# Refining a nanobody against a stress-response A/B barrel protein

The target is a stress-response A/B barrel domain-containing protein from the fungal class Microbotryomycetes, possibly a single domain of it.

Target sequence: MSTITHFVAFRYKATTSDAEQHLVGSSFLALQDQCEHPQRGGKYLTVTGGRNNSPEGFAKGFEHAWVVTFASEEDRAYYLDHDPAHLKFKELAGQHIEDLFVFDFEQGVF

The site combines a largely polar helical surface, running from target H82 to Q95, with a hydrophobic patch around target F10, I97 and L100 on the adjoining strands and loop.

Starting nanobody: DVQLVESGGGVVQPGGSLRLSCVASGYTFSRQTFGWYRQAPGKEREKVAHIYGSVGTEYADSAKGRFTISRDESKNTVYLQMNSLRPEDTAAYYCRAFYWDGLRFYWGQGTLVTVSS

Computed backbone of the complex, before any changes:
């Protein structure tokens, strides 16, 4: 069974400070350690991400992005709907972002 | 759209208890988070308790040990059980929902709690 890639990018409100953007960005990275599976225990996802530094100019105003990797659809569903660390993070992010982009895929599936 | 309706406020003596309810109507998703906030006259609105999912709870220091937030997903209702009430708990209490699918916060109209001897 292939892993699921969950791509997320944020565009922040004009009123969001650099410190607040950094808090959101680092809090998203911290989900790798904070999200625990309720039945298996332990960590069930990985997170990598950062600030856009692409020189091509195609980011469309999105400023931070992350890639989250899940082993299964079941793990993704728990993350999206039930994980209390993720739900708390979404509330923090929701105070500061004006828009987001989300795109999920399995490797090589078109 | 989401509407939040609080109930259960009233006048009680110090040491008494109240249970507040917040019924969410309109559209519901499993990804909602809820909180209770309060605002005393002349003060800023402050967090009392949050609930994330079915078991993730968080409390302000002033509420710890006395207040319990819970939810009943089948009724789309969030509760605040308030025990050992004190005069400083006198405030309007507001339910708040965060709705990820629109990046929207929703507030109820509030329910008044008065704690007086």
């Amino acid at each position: 069974m292939s892993t699921i890639t969950h791509f997320v990018a944020f565009r922040y409100k004009a009123t969001t400070s650099d410190a607040e953007q950094h808090l959101v960005g680092s809090s998203f990275l911290a989900l790798q350690d904070q999200c625990e599976h309720p039945q298996r225990g332990g960590k069930y996802l990985t997170v990598t991400g950062g600030r856009n530094n692409s020189p091509e100019g195609f980011a469309k105003g999105f400023e931070h992005a992350w890639v989250v990797t899940f082993a299964s659809e079941e793990d993704r569903a728990y993350y999206l709907d039930h994980d209390p660390a993720h739900l708390k993070f979404k509330e923090l992010a929701g105070q500061h972002i004006e828009d987001l982009f989300v795109f999920d895929f399995e490797q090589g599936v078109f | 759209d989401v509407q939040l309706v609080e109930s259960g406020g009233g006048v009680v003596q110090p040491g008494g208890s109240l249970r507040l309810s917040c019924v969410a109507s309109g559209y519901t998703f499993s990804r909602q988070t809820f909180g209770w906030y309060r605002q005393a006259p002349g003060k800023e609105r402050e967090k009392v308790a949050h609930i994330y999912g079915s078991v993730g709870t968080e409390y302000a220091d002033s509420a710890k040990g006395r207040f319990t937030i819970s939810r009943d997903e089948s009724k789309n209702t969030v509760y605040l059980q308030m025990n050992s009430l004190r005069p400083e708990d006198t405030a309007a209490y507001y339910c708040r929902a965060f709705y990820w699918d629109g990046l929207r916060f929703y507030w109820g109209q509030g329910t008044l709690v008065t704690v007086s001897s």

Numbering is sequential along each chain, and residues belong to the binder unless labelled as the target's. All structures and binding effects here come from computation rather than experiment.

Initially, R31 in CDR1 forms a salt bridge with target D81, and E58 in CDR2 forms another with target K88. T33, H50, Y52 and R96 make polar contacts with target E91, while CDR3 supplies the hydrophobic F98, W100, L103 and F105. Each mutant is built from, and compared with, the best design so far.

## H50R/W100D

Upon H50R/W100D, the complex is predicted to form far less readily. H50 in CDR2 had hydrogen-bonded to target E91, and W100 lay against target F10, K90, A93, I97 and L100. The mutant cannot be placed reliably. A small, charged aspartate probably suits that greasy patch poorly, although the longer arginine may also interfere.

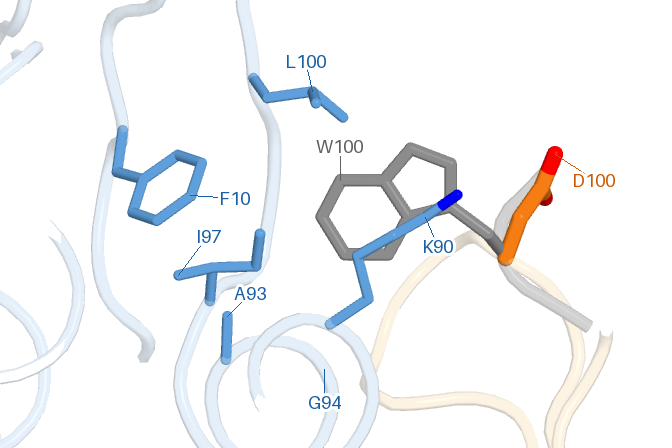
W100D near target F10, I97 and L100, with the old side chain gray, the new one orange and target residues blue. The close-ups each come from a single predicted structure, whose polar contacts are dashed; the text goes by what most predictions agree on, which may be fewer bonds.

## S54E

Introducing S54E increases predicted affinity. Serine at this CDR2 position had no lasting contact, whereas the longer glutamate reaches target H82 and forms a hydrogen bond. That apparently outweighs the loss of the bond between H50 and target E91. S54E is carried forward.

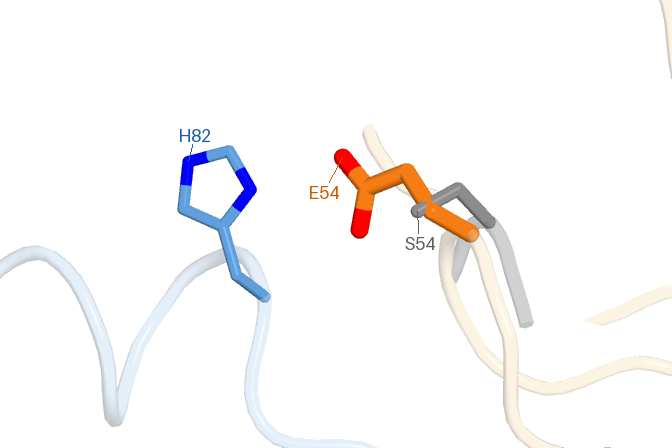
S54E beside target H82.

## R31Y/E58K

The computed effect of R31Y/E58K is sharply reduced target engagement. R31 by now only grazed target D81, H82 and L87, but E58 retained its salt bridge with target K88. No dependable binding mode emerges. Placing lysine opposite lysine is a plausible cause, though the tyrosine's effect cannot be separated.

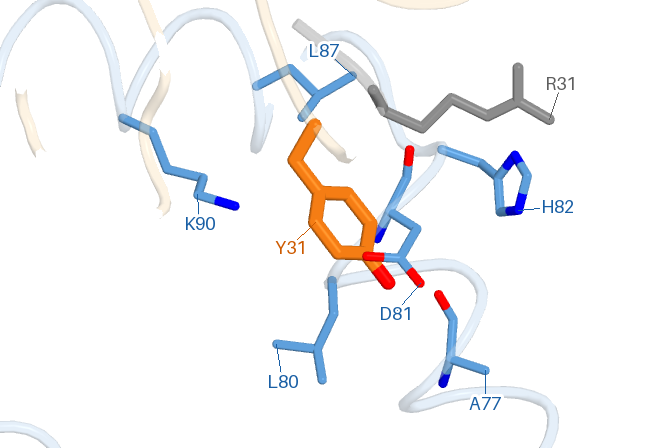
R31Y near target D81, H82 and L87.

## E54Y/F105H

E54Y/F105H strongly disfavors binding in the model, leaving the nanobody's position uncertain. It removes both the glutamate bonded to target H82 and the CDR3 phenylalanine resting on target E91 and Q95. Tyrosine lacks the charge, and histidine is smaller and more polar than phenylalanine, so either could contribute.

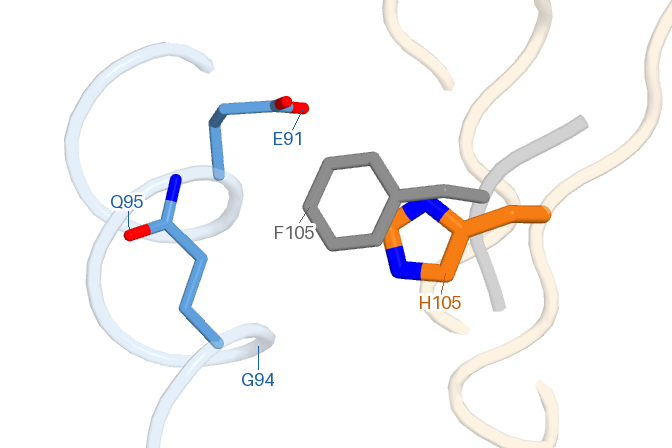
F105H beside target E91, G94 and Q95.

## Y52A/R96G

With Y52A/R96G, modelled association seems to deteriorate severely. Y52 in CDR2 had covered target P84, L87 and K88, and R96 in CDR3 formed a salt bridge with target E91. Alanine and glycine are too small to replace them, which may explain why no convincing complex appears.

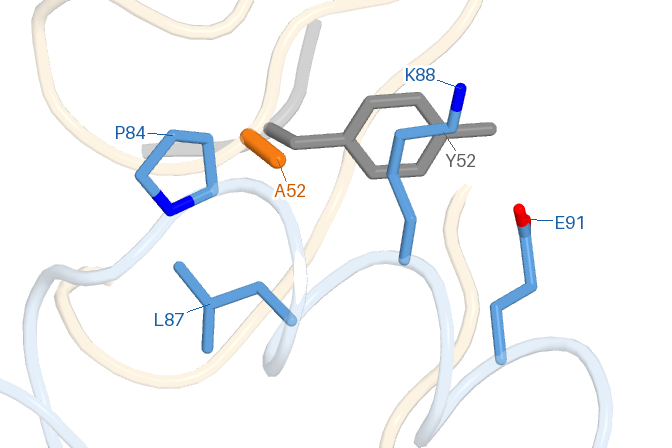
Y52A facing target P84, L87, K88 and E91.

## G53V/F98L

G53V/F98L is a large predicted loss for binding, with no well-defined arrangement on the target. G53 in CDR2 had skimmed target L87, and F98 sat against target K90, E91 and G94. Valine may crowd or strain the loop, while leucine lacks a flat ring to lay along the helix.

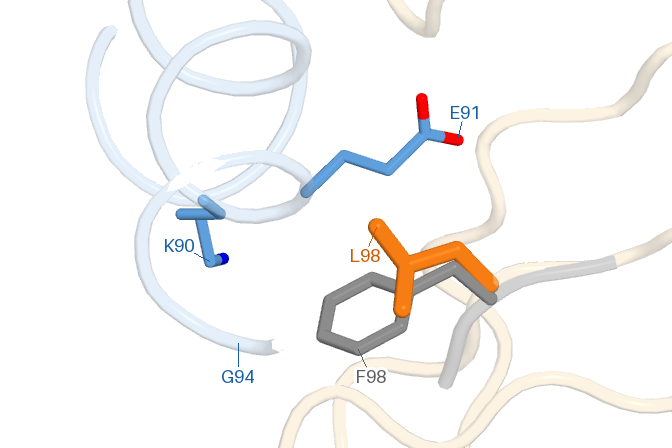
F98L beside target K90, E91 and G94.

## R31T

Upon R31T, the complex is expected to form about as readily as before. Threonine gives up arginine's glancing contacts with target D81, H82 and L87, and E58 stops packing against target K88. The arginine therefore looks dispensable, but without a gain the mutation is not kept.

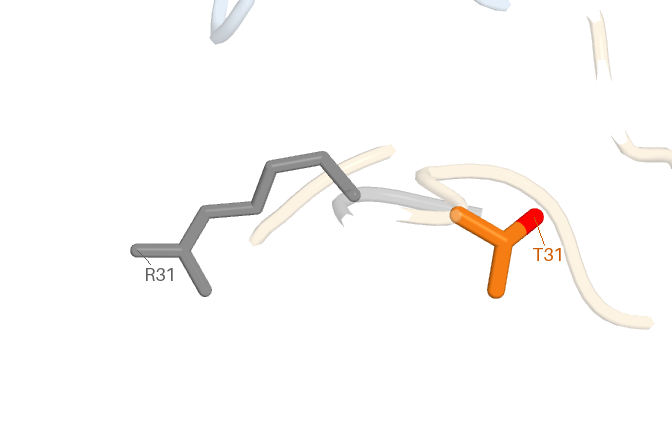
R31T, with no target residue close enough to show.

## T33S/R96S

Introducing T33S/R96S decreases computed affinity. T33 in CDR1 had leaned on target L87 and hydrogen-bonded to target E91; serine, lacking its methyl group, merely brushes that glutamate. S96 loses arginine's salt bridge to the same residue. Weaker pairing with this acidic group probably underlies the decline.

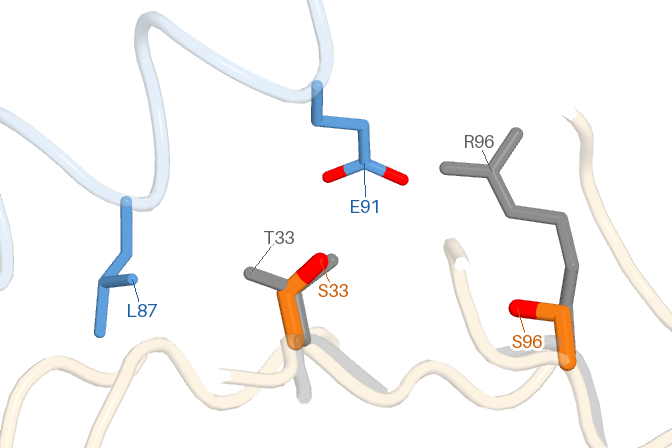
T33S/R96S near target L87 and E91.

## G53F/F98Y

For G53F/F98Y, predicted engagement falls far below that of the best design so far, and no trustworthy placement is found. Phenylalanine adds bulk where glycine lay close to target L87. Tyrosine adds a hydroxyl to the ring that met target K90, E91 and G94. Either addition might lack room.

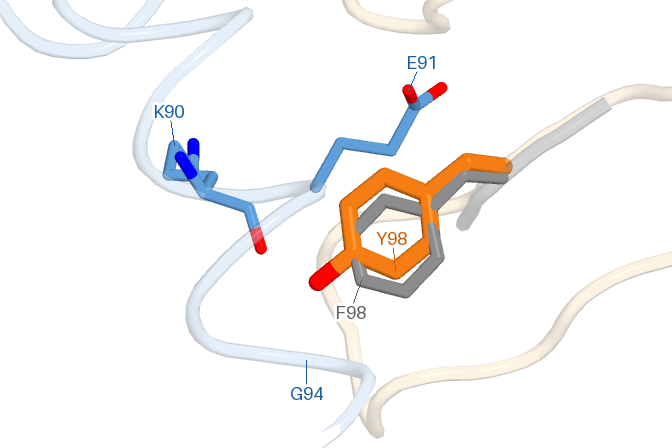
F98Y beside target K90, E91 and G94.

## E54L

E54L within CDR2 disfavors predicted binding. Leucine's side chain cannot hydrogen-bond to target H82 and finds no stable alternative contact. This isolated mutation suggests that glutamate helps through its carboxylate rather than its size alone.

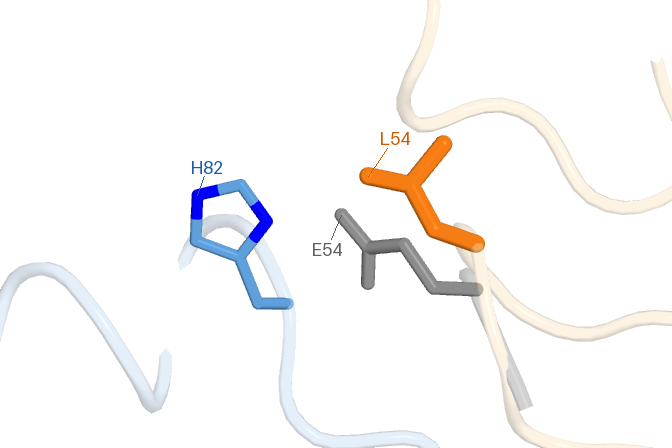
E54L near target H82.

## H50K/E58Y/F98K

With H50K/E58Y/F98K, computed association seems to weaken drastically, and the bound geometry is unresolved. H50 had only a marginal contact with target E91, but E58 paired with target K88 and F98 lay along the helix. Losing that acid and ring while adding positive charge near target K88 and K90 is probably unfavorable.

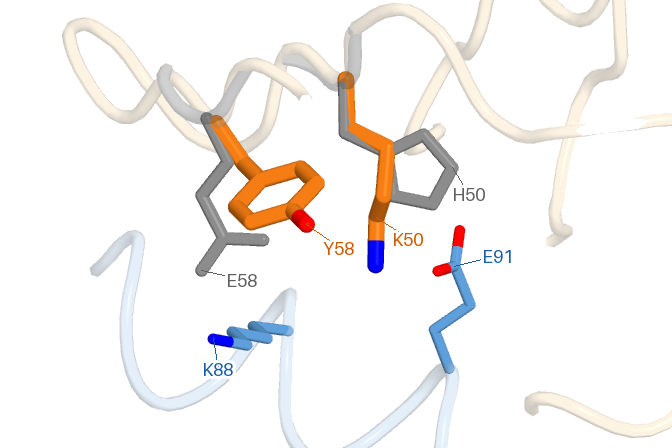
H50K/E58Y near target K88 and E91.

## R31K/V55T/G102A

R31K/V55T/G102A is a predicted gain for binding. Of arginine's faint contacts, K31 keeps only that with target D81. T55 in CDR2 lightly meets target P84, where valine had no steady contact, and position 102 in CDR3 has no regular partner before or after. These contacts do not explain the gain. All three mutations are carried forward.

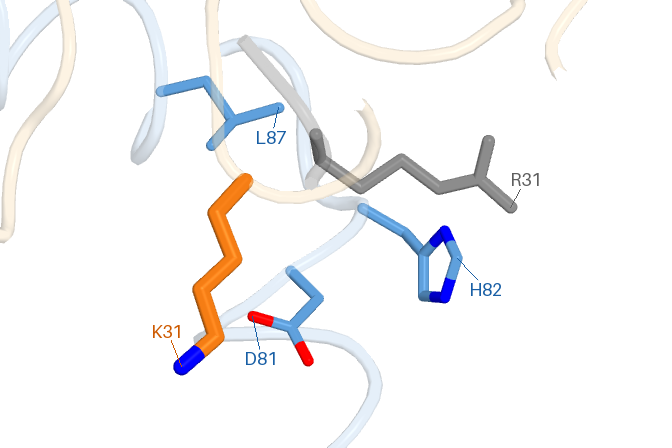
R31K near target D81, H82 and L87.

## F98R

Upon F98R, the modelled complex forms far less readily. Arginine keeps contact with target E91 and adds a salt bridge to it, but abandons target K90 and G94. Elsewhere, packing is lost between T33 and target E91, E58 and target K88, and W100 and target F10.

K31 and H50 settle against target D81 and E91, respectively, and W100 gains a backbone hydrogen bond with target K90. These additions apparently cannot replace the fit that phenylalanine provides: a new salt bridge need not mean a better interface.

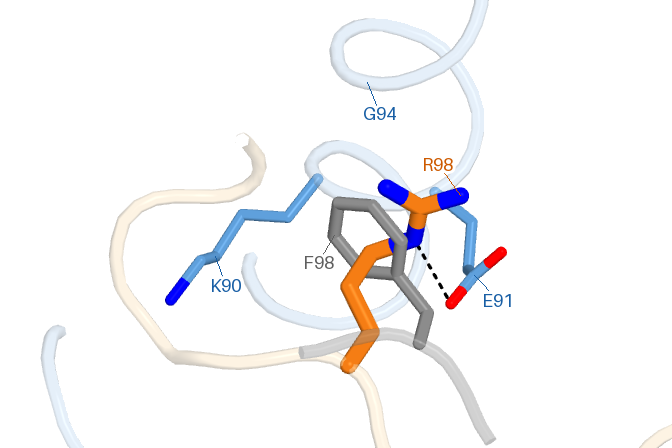
F98R beside target K90, E91 and G94.

## Y52E

Introducing Y52E greatly decreases expected affinity. Tyrosine had spanned target P84, L87, K88 and E91, whereas the mutant has no credible docked position. Although target K88 offers an opposite charge, glutamate sacrifices the broad ring and may be repelled by target E91.

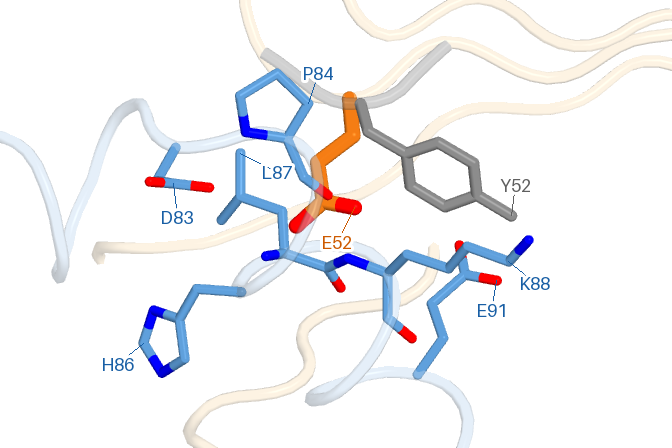
Y52E facing target P84, L87, K88 and E91.

## Q32L/R104S

The effect of Q32L/R104S is improved engagement in the prediction. Neither position 32 in CDR1 nor 104 in CDR3 contacts the target consistently, before or after, and T33 loses its packing against target E91. The contacts offer no explanation, though loop shape might be involved. Both mutations are kept.

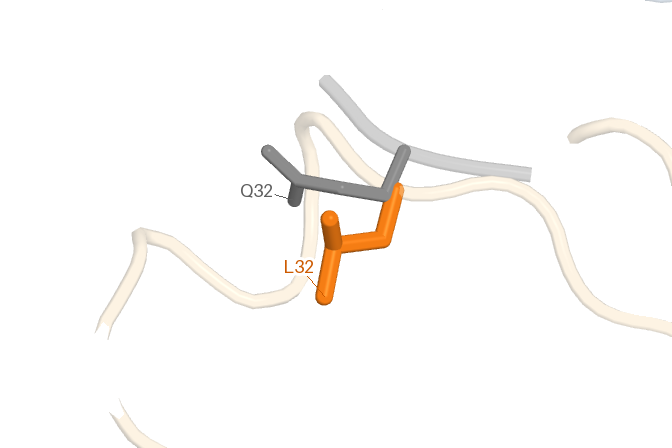
Q32L, with no target residue near enough to draw.

## E54R/F98M

E54R/F98M is computed to disfavor binding. R54 loses the hydrogen bond to target H82, while M98 retains target K90 and E91 but misses G94. F105 picks up target G94 and T33 regains packing on target E91, while E58 loses its packing on target K88. Methionine may partly substitute for the ring, but the two mutations' costs cannot be separated. Neither is kept.

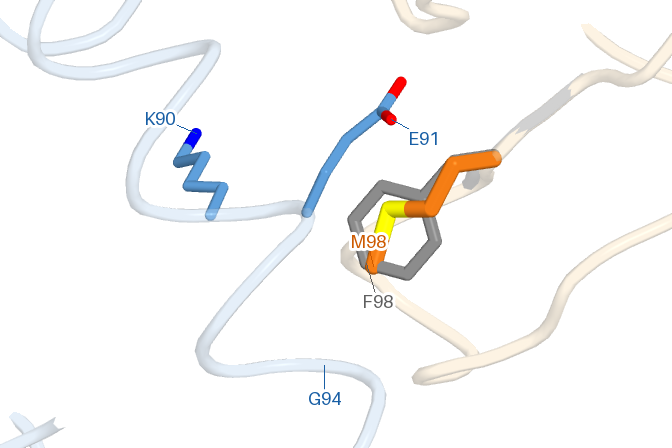
F98M beside target K90, E91 and G94.

## The final design and what the target wants

The best design overall carries R31K/Q32L/S54E/V55T/G102A/R104S. It is predicted to bind far better than the start, with a confidently modelled interface.

Final sequence: DVQLVESGGGVVQPGGSLRLSCVASGYTFSKLTFGWYRQAPGKEREKVAHIYGETGTEYADSAKGRFTISRDESKNTVYLQMNSLRPEDTAAYYCRAFYWDALSFYWGQGTLVTVSS

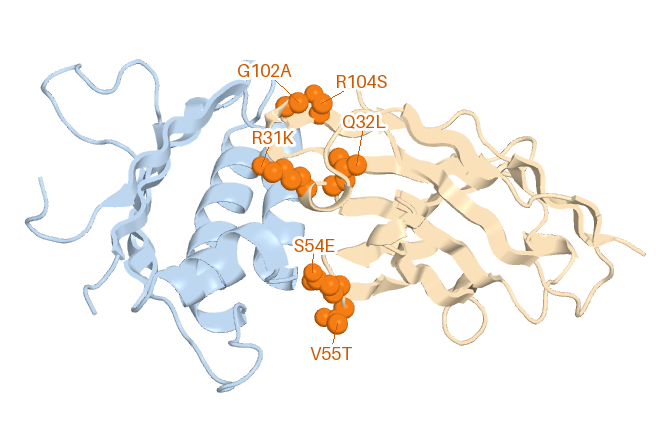
The final complex, with the target pale blue, the binder pale orange and side chains that differ from the start as orange spheres.

The predictions favor aromatic Y52 and F98 against the target helix, and a glutamate at 54 reaching target H82. Single mutations support each choice. Contacts and combined mutations also point to a large hydrophobic W100 by target F10, I97 and L100, with F105 on the helix, T33 and positively charged R96 engaging target E91, and acidic E58 facing target K88. L103 contacts target I97 but is untested.

The predictions argue against charged replacements for the interface rings, against removing the acid at 54 and, less certainly, against enlarging G53 or breaking the salt bridges at 58 and 96. They favor preserving this core while varying peripheral positions such as 31, 32, 55, 102 and 104.